# Fitting a nanobody to a DUF2591 protein

The surface this nanobody covered was a patch of helices and connecting loops, where hydrophobic side chains lay among charged groups and exposed backbone. It belonged to a DUF2591 domain-containing protein from Gammaproteobacteria. All structures and binding outcomes here were computer predictions based on modelled interfaces, not measurements.

Target sequence: MNVATLEGKQLDYWMYQHACGVLETKVSQAEFESGYAAGKFQFTEDKALLVDLMENYTINVQRLAGEWLASTSGHSYYADTPLVACIRLVVALTFGNTVKED

Starting nanobody: ELQLVESGGGLVQAGGSLTVSCAASGSLLSYPSLGWSRQAPGKERELVAEILGRGYKIYADTVKGRFTISRDNAKNTLYLQMNSLKPEDTAMYYCAAAKEIAVDISDYEYWGQGTQVTVSG

Folding the sequences together gives this model.
């Protein structure tokens, strides 16, 4: 799946994998689903996260062509909101431009 | 085997602040899930704050905005800064760690013996 098309719960899943920092072992989708149902891991709805991501990853955010562009060090992603653009960018910095489903 | 020892509990007036600490016998970097839970009298133990491997923090709704979890990897110490304390925050506070990613309290394998926090109105 292209990271550029990830949104909602699918994007939250890959952001969760990034946030856990366990690069050699993926957390199972079942574990994510359990926490997500309890209201955890909704990164794409956590507006306070935007500033943290921009600062931690030195992300520039700009309005461009009716969308939001997040960019850092020659990498960029578009989305309908600044937060989703930043999360796509961070996921791609971690996993590359494509991700595999479990 | 990892040993966790909490400290810093005590009596504090409502509206006050307190920081509890958790000293680990080994590197906290080896544990991708770290957290604080609490158990009030007559209630089940509940997670109140967790920190994920890359430093992302998760809080229970009842403490969000008032509590801050942090860790000092050089000192192998986990902290819980508690502000705007209420009588309902009175509980035994436990730190916890898991060797794998934890999604709920049952996934935590290592526990301290707890430190008591009492908030008087």
């Amino acid at each position: 799946m292209n990271v550029a098309t990830l949104e909602g719960k699918q994007l939250d899943y890959w952001m969760y994998q990034h946030a856990c920092g366990v690069l050699e072992t993926k957390v199972s989708q079942a574990e994510f689903e359990s926490g997500y149902a309890a209201g955890k891991f909704q990164f794409t709805e956590d507006k306070a996260l935007l500033v943290d991501l921009m600062e931690n990853y030195t992300i520039n955010v700009q309005r461009l062509a009716g969308e939001w562009l997040a960019s850092t060090s020659g990498h960029s992603y578009y989305a309908d909101t600044p937060l989703v653009a930043c999360i796509r960018l961070v996921v791609a910095l971690t996993f590359g431009n494509t991700v595999k489903e479990d | 085997e990892l040993q966790l020892v909490e400290s810093g509990g005590g009596l504090v007036q409502a509206g006050g602040s307190l920081t509890v600490s958790c000293a680990a016998s080994g590197s906290l970097l080896s544990y991708p899930s770290l957290g604080w839970s609490r158990q009030a009298p007559g209630k089940e133990r509940e997670l109140v704050a967790e920190i994920l491997g890359r430093g992302y923090k998760i809080y229970a709704d009842t403490v969000k905005g008032r509590f801050t979890i942090s860790r000092d990897n050089a000192k192998n110490t986990l902290y819980l800064q508690m502000n705007s304390l209420k009588p309902e925050d009175t509980a035994m506070y436990y730190c916890a760690a898991a060797k794998e990613i934890a999604v709920d309290i049952s996934d935590y394998e290592y526990w301290g013996q707890g430190t008591q926090v009492t908030v008087s109105g």

The starting binder engaged the target through two of its variable loops, CDR2 and CDR3. At each step, a script made substitutions in the parent sequence, meaning the best design so far. Substituted residues always belong to the nanobody, which is numbered sequentially rather than by an antibody scheme.

## Step 1: Leu52Val, Gly53Phe, Val103Tyr

In CDR2, Leu52 rested on target Ala19 and Cys20, which Gly53 only grazed. In CDR3, Val103 touched target Glu31 and made a backbone hydrogen bond to Lys40.

Following these substitutions, the binder was predicted to bind more weakly, and the parent sequence stayed. No reliable pose emerged, though two new aromatic rings may have crowded the interface.

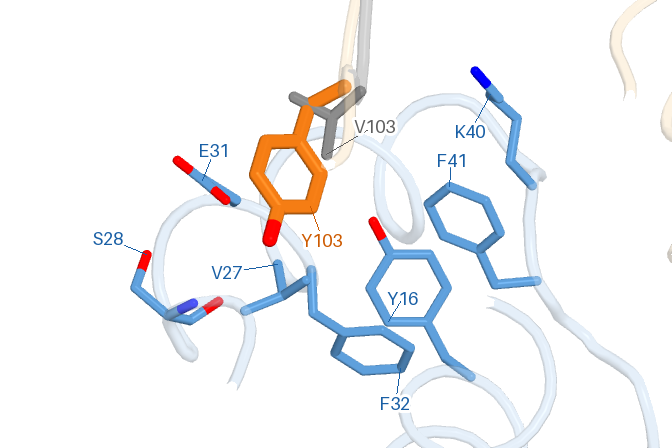
Val103Tyr laid onto the parent pose, with the old side chain gray, the new one orange, and target residues including Glu31 and Lys40 blue. Each close-up shows one of several predicted models, with close polar atoms joined by dashes; a bond that most other predictions lack is treated as absent in the text.

## Step 2: Pro32Leu, Arg54Tyr

Pro32 in CDR1 brushed target Cys20. Arg54 in CDR2 lay against target His18, Ala19 and Gly21, hydrogen-bonding to the backbones of the first two.

The target was expected to be bound less well than by the parent sequence, which was kept. The variant's placement was uncertain, but tyrosine may have been a poor replacement for arginine's long, flexible hydrogen-bond donor.

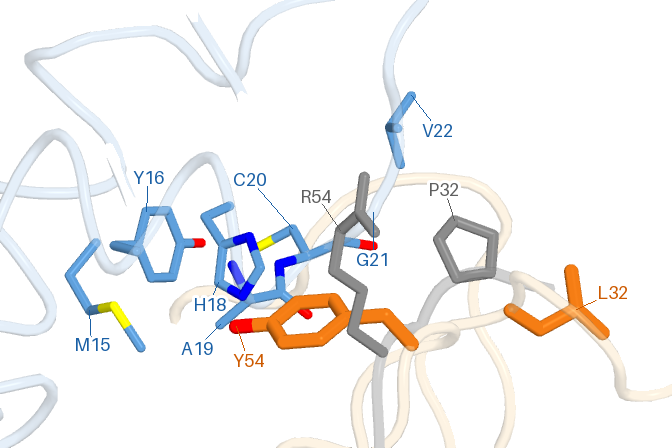
Arg54Tyr and Pro32Leu overlaid on the parent pose, near target His18, Ala19 and Cys20.

## Step 3: Gly53Val, Arg54Leu

These substitutions replaced the glycine beside target Ala19 and Cys20 and the arginine bonded to the target's His18 backbone.

Predicted affinity fell, and the pair was dropped. There was no dependable structure to inspect, but leucine's side chain cannot form hydrogen bonds, which offered one possible reason.

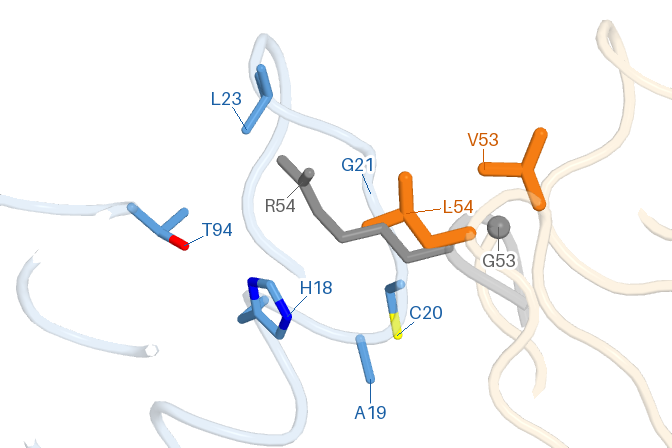
Arg54Leu and Gly53Val overlaid on the parent pose, near target His18 through Gly21.

## Step 4: Gly53Arg, Asp104Leu

Gly53 made only glancing contact with target Ala19 and Cys20, while Asp104 in CDR3 had no consistent partner.

This binder was predicted to bind far more strongly and became the parent sequence. Arg53 skimmed target Ala19 through Val22, and Leu104 grazed target Ser34. The binder's Ala102 gained a backbone hydrogen bond to target Tyr16, while its Val103 lost contact with target Glu31. Such light contacts from the new side chains hardly explained the gain; CDR3 may have settled more favorably.

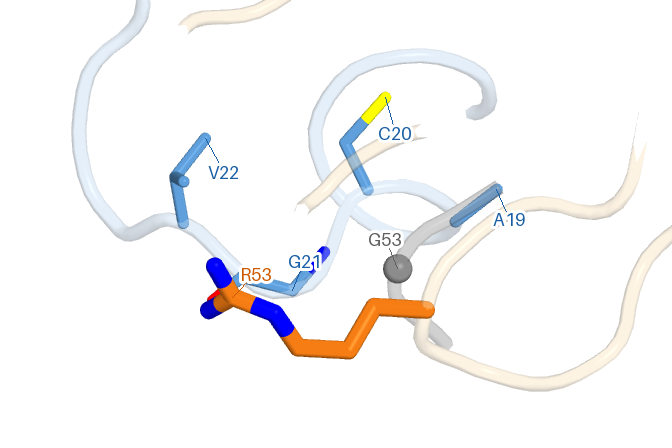
Gly53Arg beside target Ala19, Cys20, Gly21 and Val22.

## Step 5: Arg54Val, Ile101Phe

Arg54 still bonded to the target's His18 backbone. Ile101 in CDR3 occupied a hydrophobic patch formed by target Tyr16, Cys20, Val22 and Val27.

Modelled binding was far worse than for the parent sequence, so neither change was kept. No clear pose resulted, leaving both the loss of arginine and the added bulk as possible causes.

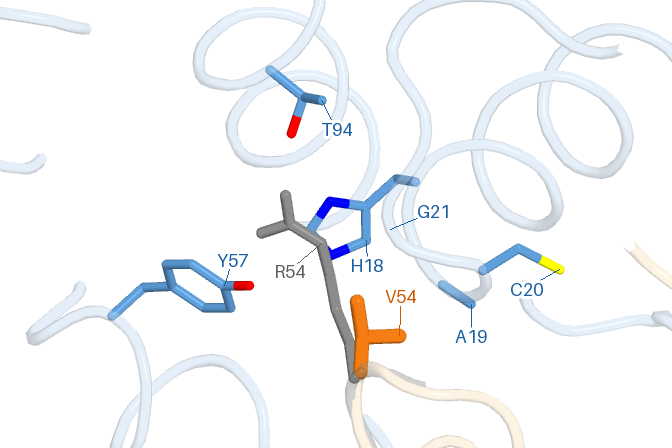
Arg54Val superimposed on the parent pose, near target His18, Ala19 and Gly21.

## Step 6: Arg54Thr, Tyr56Arg

Both original residues hydrogen-bonded to target His18. Tyr56, in CDR2, also nestled against target Met15, Ala19, Leu49 and Leu53.

Computed affinity dropped sharply, and the variant, which could not be placed reliably, was discarded. A charged arginine probably suited those mostly hydrophobic neighbors less well than an aromatic ring.

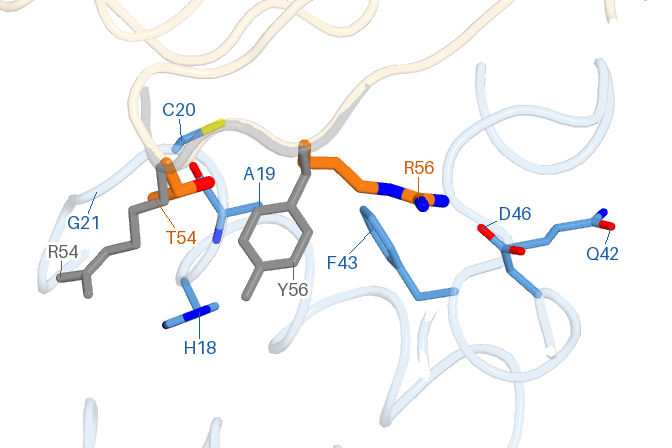
Tyr56Arg and Arg54Thr on the parent pose, with target His18, Ala19 and Phe43.

## Step 7: Arg54Gly, Ile101Tyr, Val103Ala

Arg54 held the target backbone at His18, and Ile101 covered the patch around target Tyr16. Val103 now touched target Val27, Phe32 and Phe41.

Following these substitutions, binding was predicted to be much weaker, and the parent sequence remained. Without a trustworthy pose the cause was unclear, although glycine removed the entire side chain at position 54.

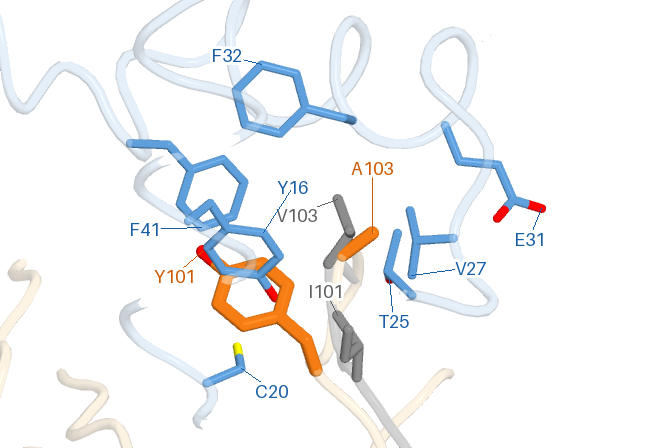
Ile101Tyr and Val103Ala on the parent pose, with target Tyr16, Val27 and Phe41.

## Step 8: Tyr56Met, Ile58Asp

Tyr56 sat among target Met15, His18 and Leu49, and Ile58, also in CDR2, leaned on target Phe41.

The target was expected to be bound far less well, and both changes were set aside. The binding geometry was unresolved. Plausibly, methionine could not replace tyrosine's hydrogen bond, and aspartate brought charge to a greasy contact.

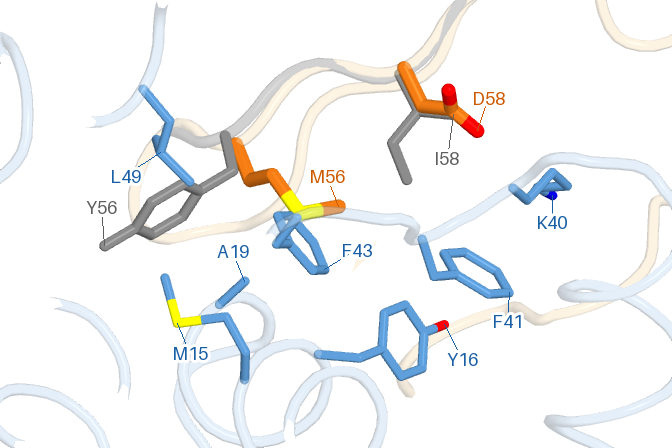
Tyr56Met and Ile58Asp overlaid on the parent pose, near target Met15, Phe41 and Leu49.

## Step 9: Pro32Val, Glu50Trp, Ile101Met

Pro32 and Ile101 both contacted target Cys20, while Glu50 in CDR2 formed a salt bridge with target Lys40.

Predicted affinity fell steeply, leaving the parent sequence in place. No convincing complex emerged, but tryptophan cannot supply the negative charge that paired with the lysine, and this may have contributed.

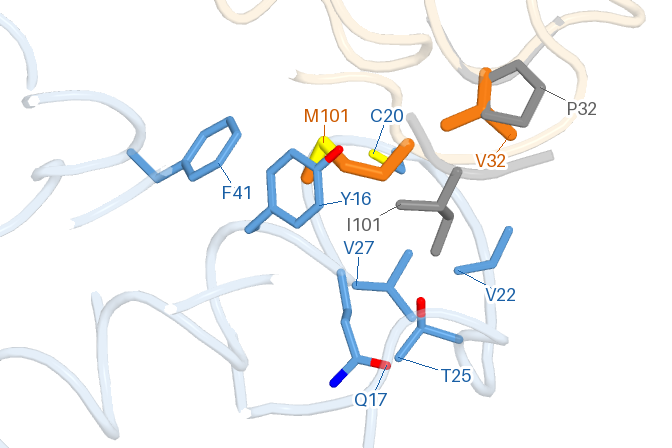
Ile101Met and Pro32Val on the parent pose, with target Tyr16, Cys20 and Val27.

## Step 10: Ile101Tyr, Ile105Val

Ile101 lay against target Tyr16, Cys20, Val22 and Val27. Ile105, further along CDR3, made no lasting target contact.

This binder was predicted to bind much more strongly and became the parent sequence. Tyr101 retained contact with target Tyr16 and Val27 and added a hydrogen bond to Glu31, while Val105 still had no regular partner. The binder's Arg53 gained a hydrogen bond to the target's Cys20 backbone, although binder Leu52 lost its contact with that cysteine.

An aromatic ring with a polar tip seemed suited to a hydrophobic patch with a charged edge, but its effect was not isolated. Tyr101 had also appeared in step 7, suggesting that its companions caused that loss.

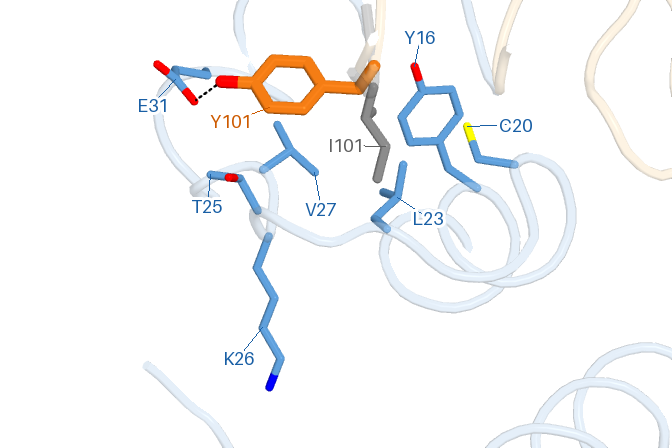
Ile101Tyr among target Tyr16, Cys20, Val27 and Glu31.

## Step 11: Arg54Val, Tyr56Thr

Arg54 and Tyr56 both contacted target His18 and Ala19, with the tyrosine extending to Leu49 and Leu53.

Modelled binding was far poorer than for the parent sequence, which was retained. The pose was uncertain; two short, branched side chains probably lacked the reach of the originals.

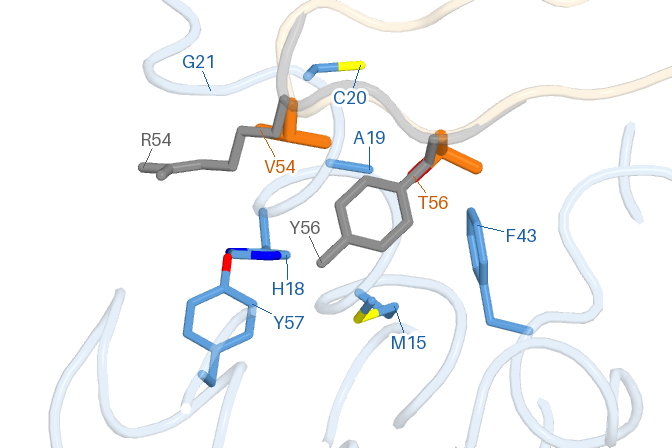
Tyr56Thr and Arg54Val superimposed on the parent pose, near target Met15, His18 and Ala19.

## Step 12: Arg53Gly, Arg54Val, Tyr101Phe

The two arginines hydrogen-bonded along the target backbone from His18 to Cys20, and Tyr101 bonded to target Glu31.

Computed affinity dropped a long way, and the variant was rejected. It had no reliable pose, but all three substitutions removed side-chain hydrogen-bond donors, any of which might have mattered.

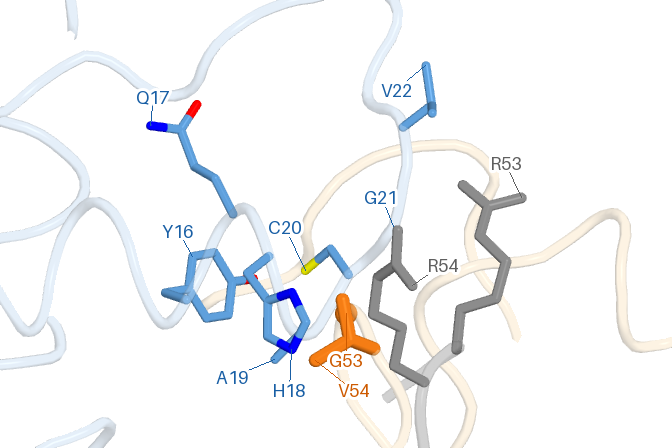
Arg54Val and Arg53Gly on the parent pose, with target His18, Ala19 and Cys20.

## Step 13: Pro32Trp, Ala102Val

Pro32 rested on target Cys20, and the backbone of Ala102 hydrogen-bonded to target Tyr16.

Following these substitutions, the binder was predicted to bind far more weakly, and neither was kept. Its contacts could not be established, though larger side chains may have prevented the loops from approaching closely.

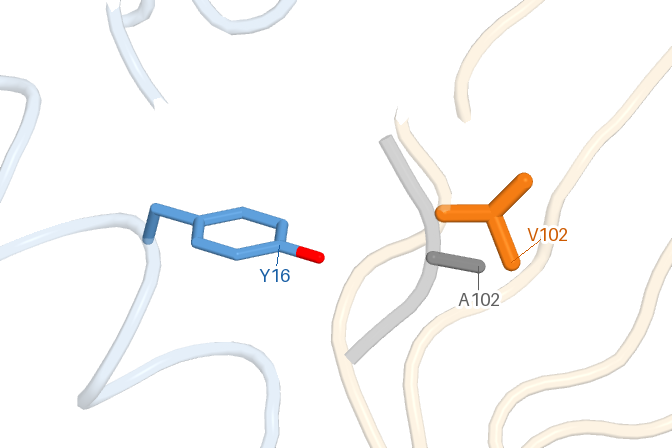
Ala102Val overlaid on the parent pose beside target Tyr16.

## Step 14: Tyr101Phe, Val103Gly, Glu109Asp

Tyr101 touched target Tyr16 and Val27 and bonded to Glu31. Val103 contacted target Phe41 and bonded through its backbone to Lys40. Glu109, also in CDR3, had no stable target contact.

The target was predicted to be bound better, and this variant became the parent sequence. Phe101 gave up the hydrogen bond but contacted target Tyr16, Cys20, Val22, Val27 and Glu31. Gly103 preserved the backbone bond to target Lys40. Elsewhere in the binder, Leu52 regained target Cys20, Leu104 settled against target Ser34, and Asp107 came close to the like-charged target Glu31.

Broader packing may have outweighed the lost bond and any repulsion, though no single substitution could be credited. Phenylalanine's presence here also made the accompanying arginine substitutions the likelier culprits in steps 5 and 12.

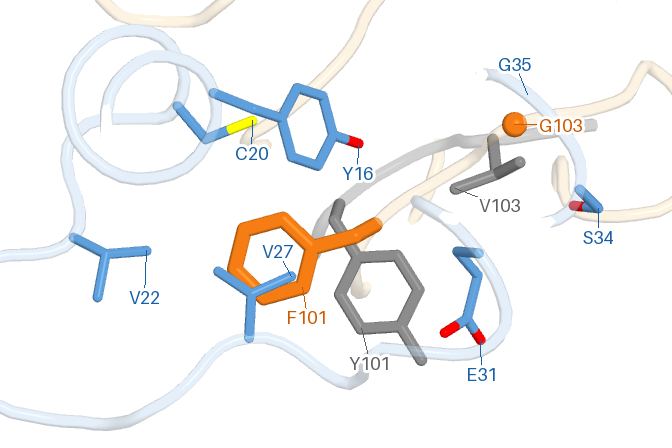
Tyr101Phe and Val103Gly with target Tyr16, Cys20, Val27, Glu31 and Ser34.

## Step 15: Tyr56Trp, Phe101Val

Tyr56 occupied the site around target His18 and Leu49, while Phe101 covered the patch around target Tyr16 and Val27.

Predicted affinity fell sharply, and the parent sequence stood. No dependable pose was found. Tryptophan may have been too bulky for the first site, or valine too small for the second.

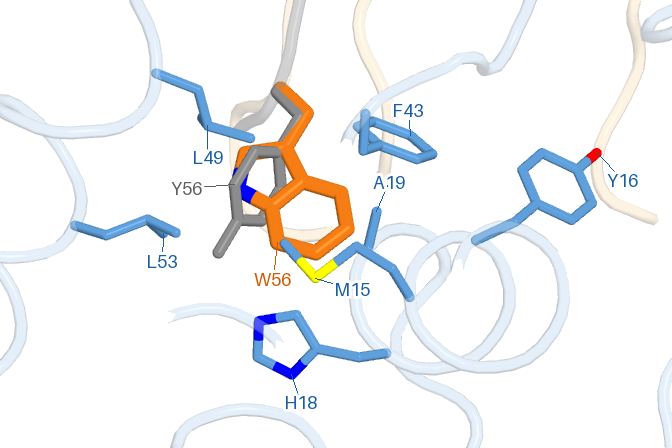
Tyr56Trp on the parent pose, with target Met15, His18, Leu49 and Leu53.

## Step 16: Arg53Pro, Tyr56Arg, Phe101Leu

Arg53 bonded to the target backbone at Ala19 and Cys20, Tyr56 bonded to target His18, and Phe101 lay against target Tyr16 and its neighbors.

This binder was expected to bind much more weakly and was dropped. Its placement was unclear, but proline may have distorted CDR2 just as two aromatic contacts disappeared.

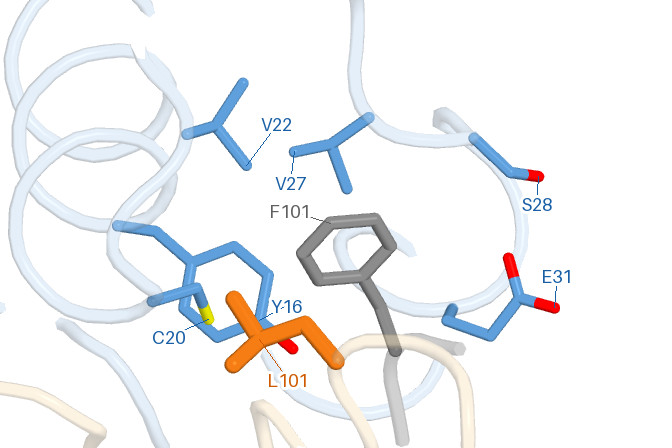
Phe101Leu overlaid on the parent pose, near target Tyr16, Val22 and Val27.

## Step 17: Arg54Gly, Ile58Val, Phe101Leu

Arg54 engaged target His18 and Ala19, Ile58 touched target Lys40 and Phe41, and Phe101 spanned the patch around target Val27.

Modelled binding was far worse than for the parent sequence, which carried on. No firm pose was available, but shrinking three contact residues probably thinned the interface in several places.

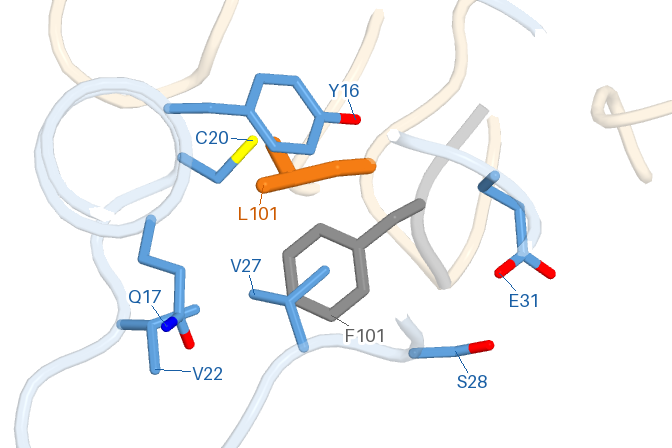
Phe101Leu on the parent pose, with target Tyr16, Cys20 and Glu31.

## Step 18: Leu52Ala, Arg53Tyr

Leu52 pressed against target Tyr16, Ala19 and Cys20, and Arg53 hydrogen-bonded to the backbones of the latter two.

Computed affinity declined steeply, and the pair was discarded. With the geometry unresolved, reduced hydrophobic packing and the loss of arginine's hydrogen bonding were both plausible explanations.

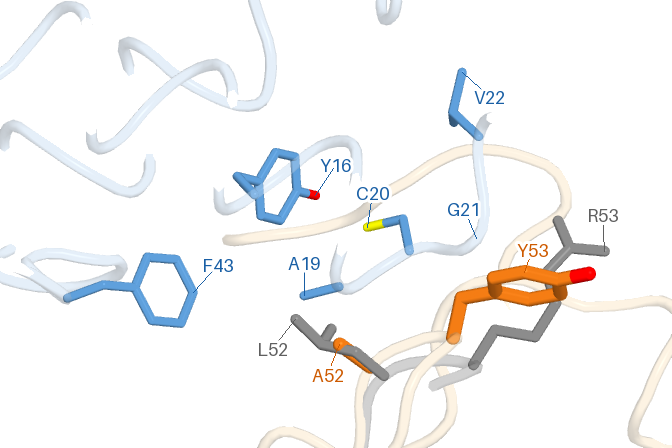
Arg53Tyr and Leu52Ala superimposed on the parent pose, near target Tyr16, Ala19 and Cys20.

## Step 19: Leu52Gly, Asp107Leu

Leu52 contacted target Tyr16, Ala19 and Cys20. Asp107 in CDR3 sat against target Glu31, bringing two negative charges together.

Following these substitutions, binding was predicted to be far weaker, with no reliable pose, and the parent sequence stayed. Losing the Leu52 side chain may have outweighed any relief from charge repulsion.

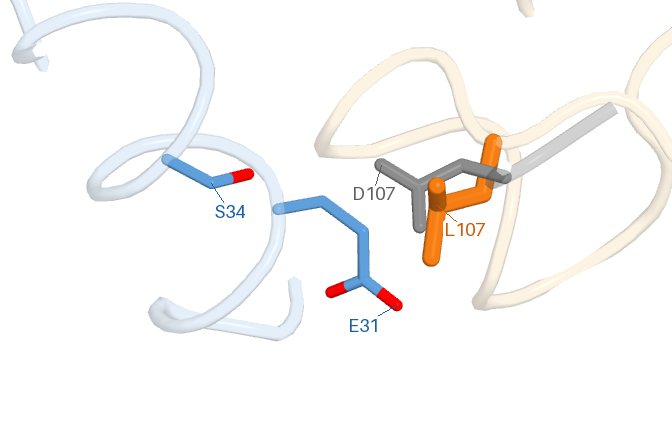
Asp107Leu overlaid on the parent pose, near target Glu31 and Ser34.

## What this target wants from a binder

The best design came from step 14 and was predicted to bind far better than the start. It carried Gly53Arg, Ile101Phe, Val103Gly, Asp104Leu, Ile105Val and Glu109Asp.

Final nanobody: ELQLVESGGGLVQAGGSLTVSCAASGSLLSYPSLGWSRQAPGKERELVAEILRRGYKIYADTVKGRFTISRDNAKNTLYLQMNSLKPEDTAMYYCAAAKEFAGLVSDYDYWGQGTQVTVSG

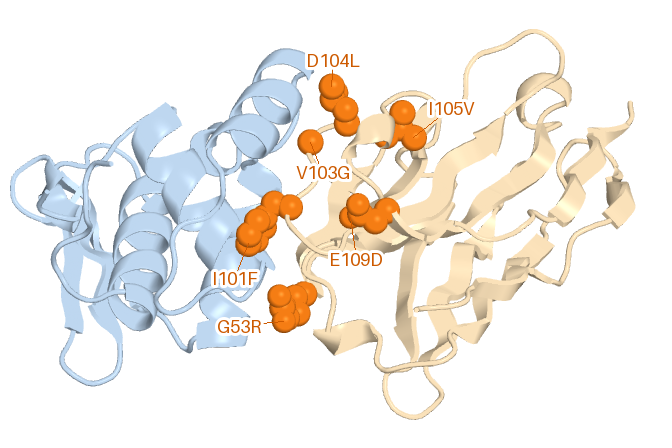
The final complex, with the target pale blue, the binder pale orange, and side chains that differ from the start as orange spheres.

Because substitutions always came in groups, preferences at single positions remained inferences. In CDR2, the predictions favored long hydrogen-bond donors, Arg53 and Arg54, along the target backbone from His18 to Cys20. Beside them, binder Tyr56 combined aromatic packing with a hydrogen bond, Leu52 and Ile58 supplied hydrophobic contact, and Glu50 paired with target Lys40.

In CDR3, they favored phenylalanine or tyrosine at position 101, against target Tyr16 and Val27. Small residues sufficed at binder positions 102 and 103, whose backbones made the hydrogen bonds, while Leu104 added contact with target Ser34.

The predictions argued against variants that replaced the binder's Arg54 or Tyr56, shortened Leu52 or Ile58, enlarged Pro32, or removed the charge of Glu50. Overall, they favored a nanobody that hydrogen-bonded to the target's exposed backbone and laid an aromatic ring on each neighboring hydrophobic patch.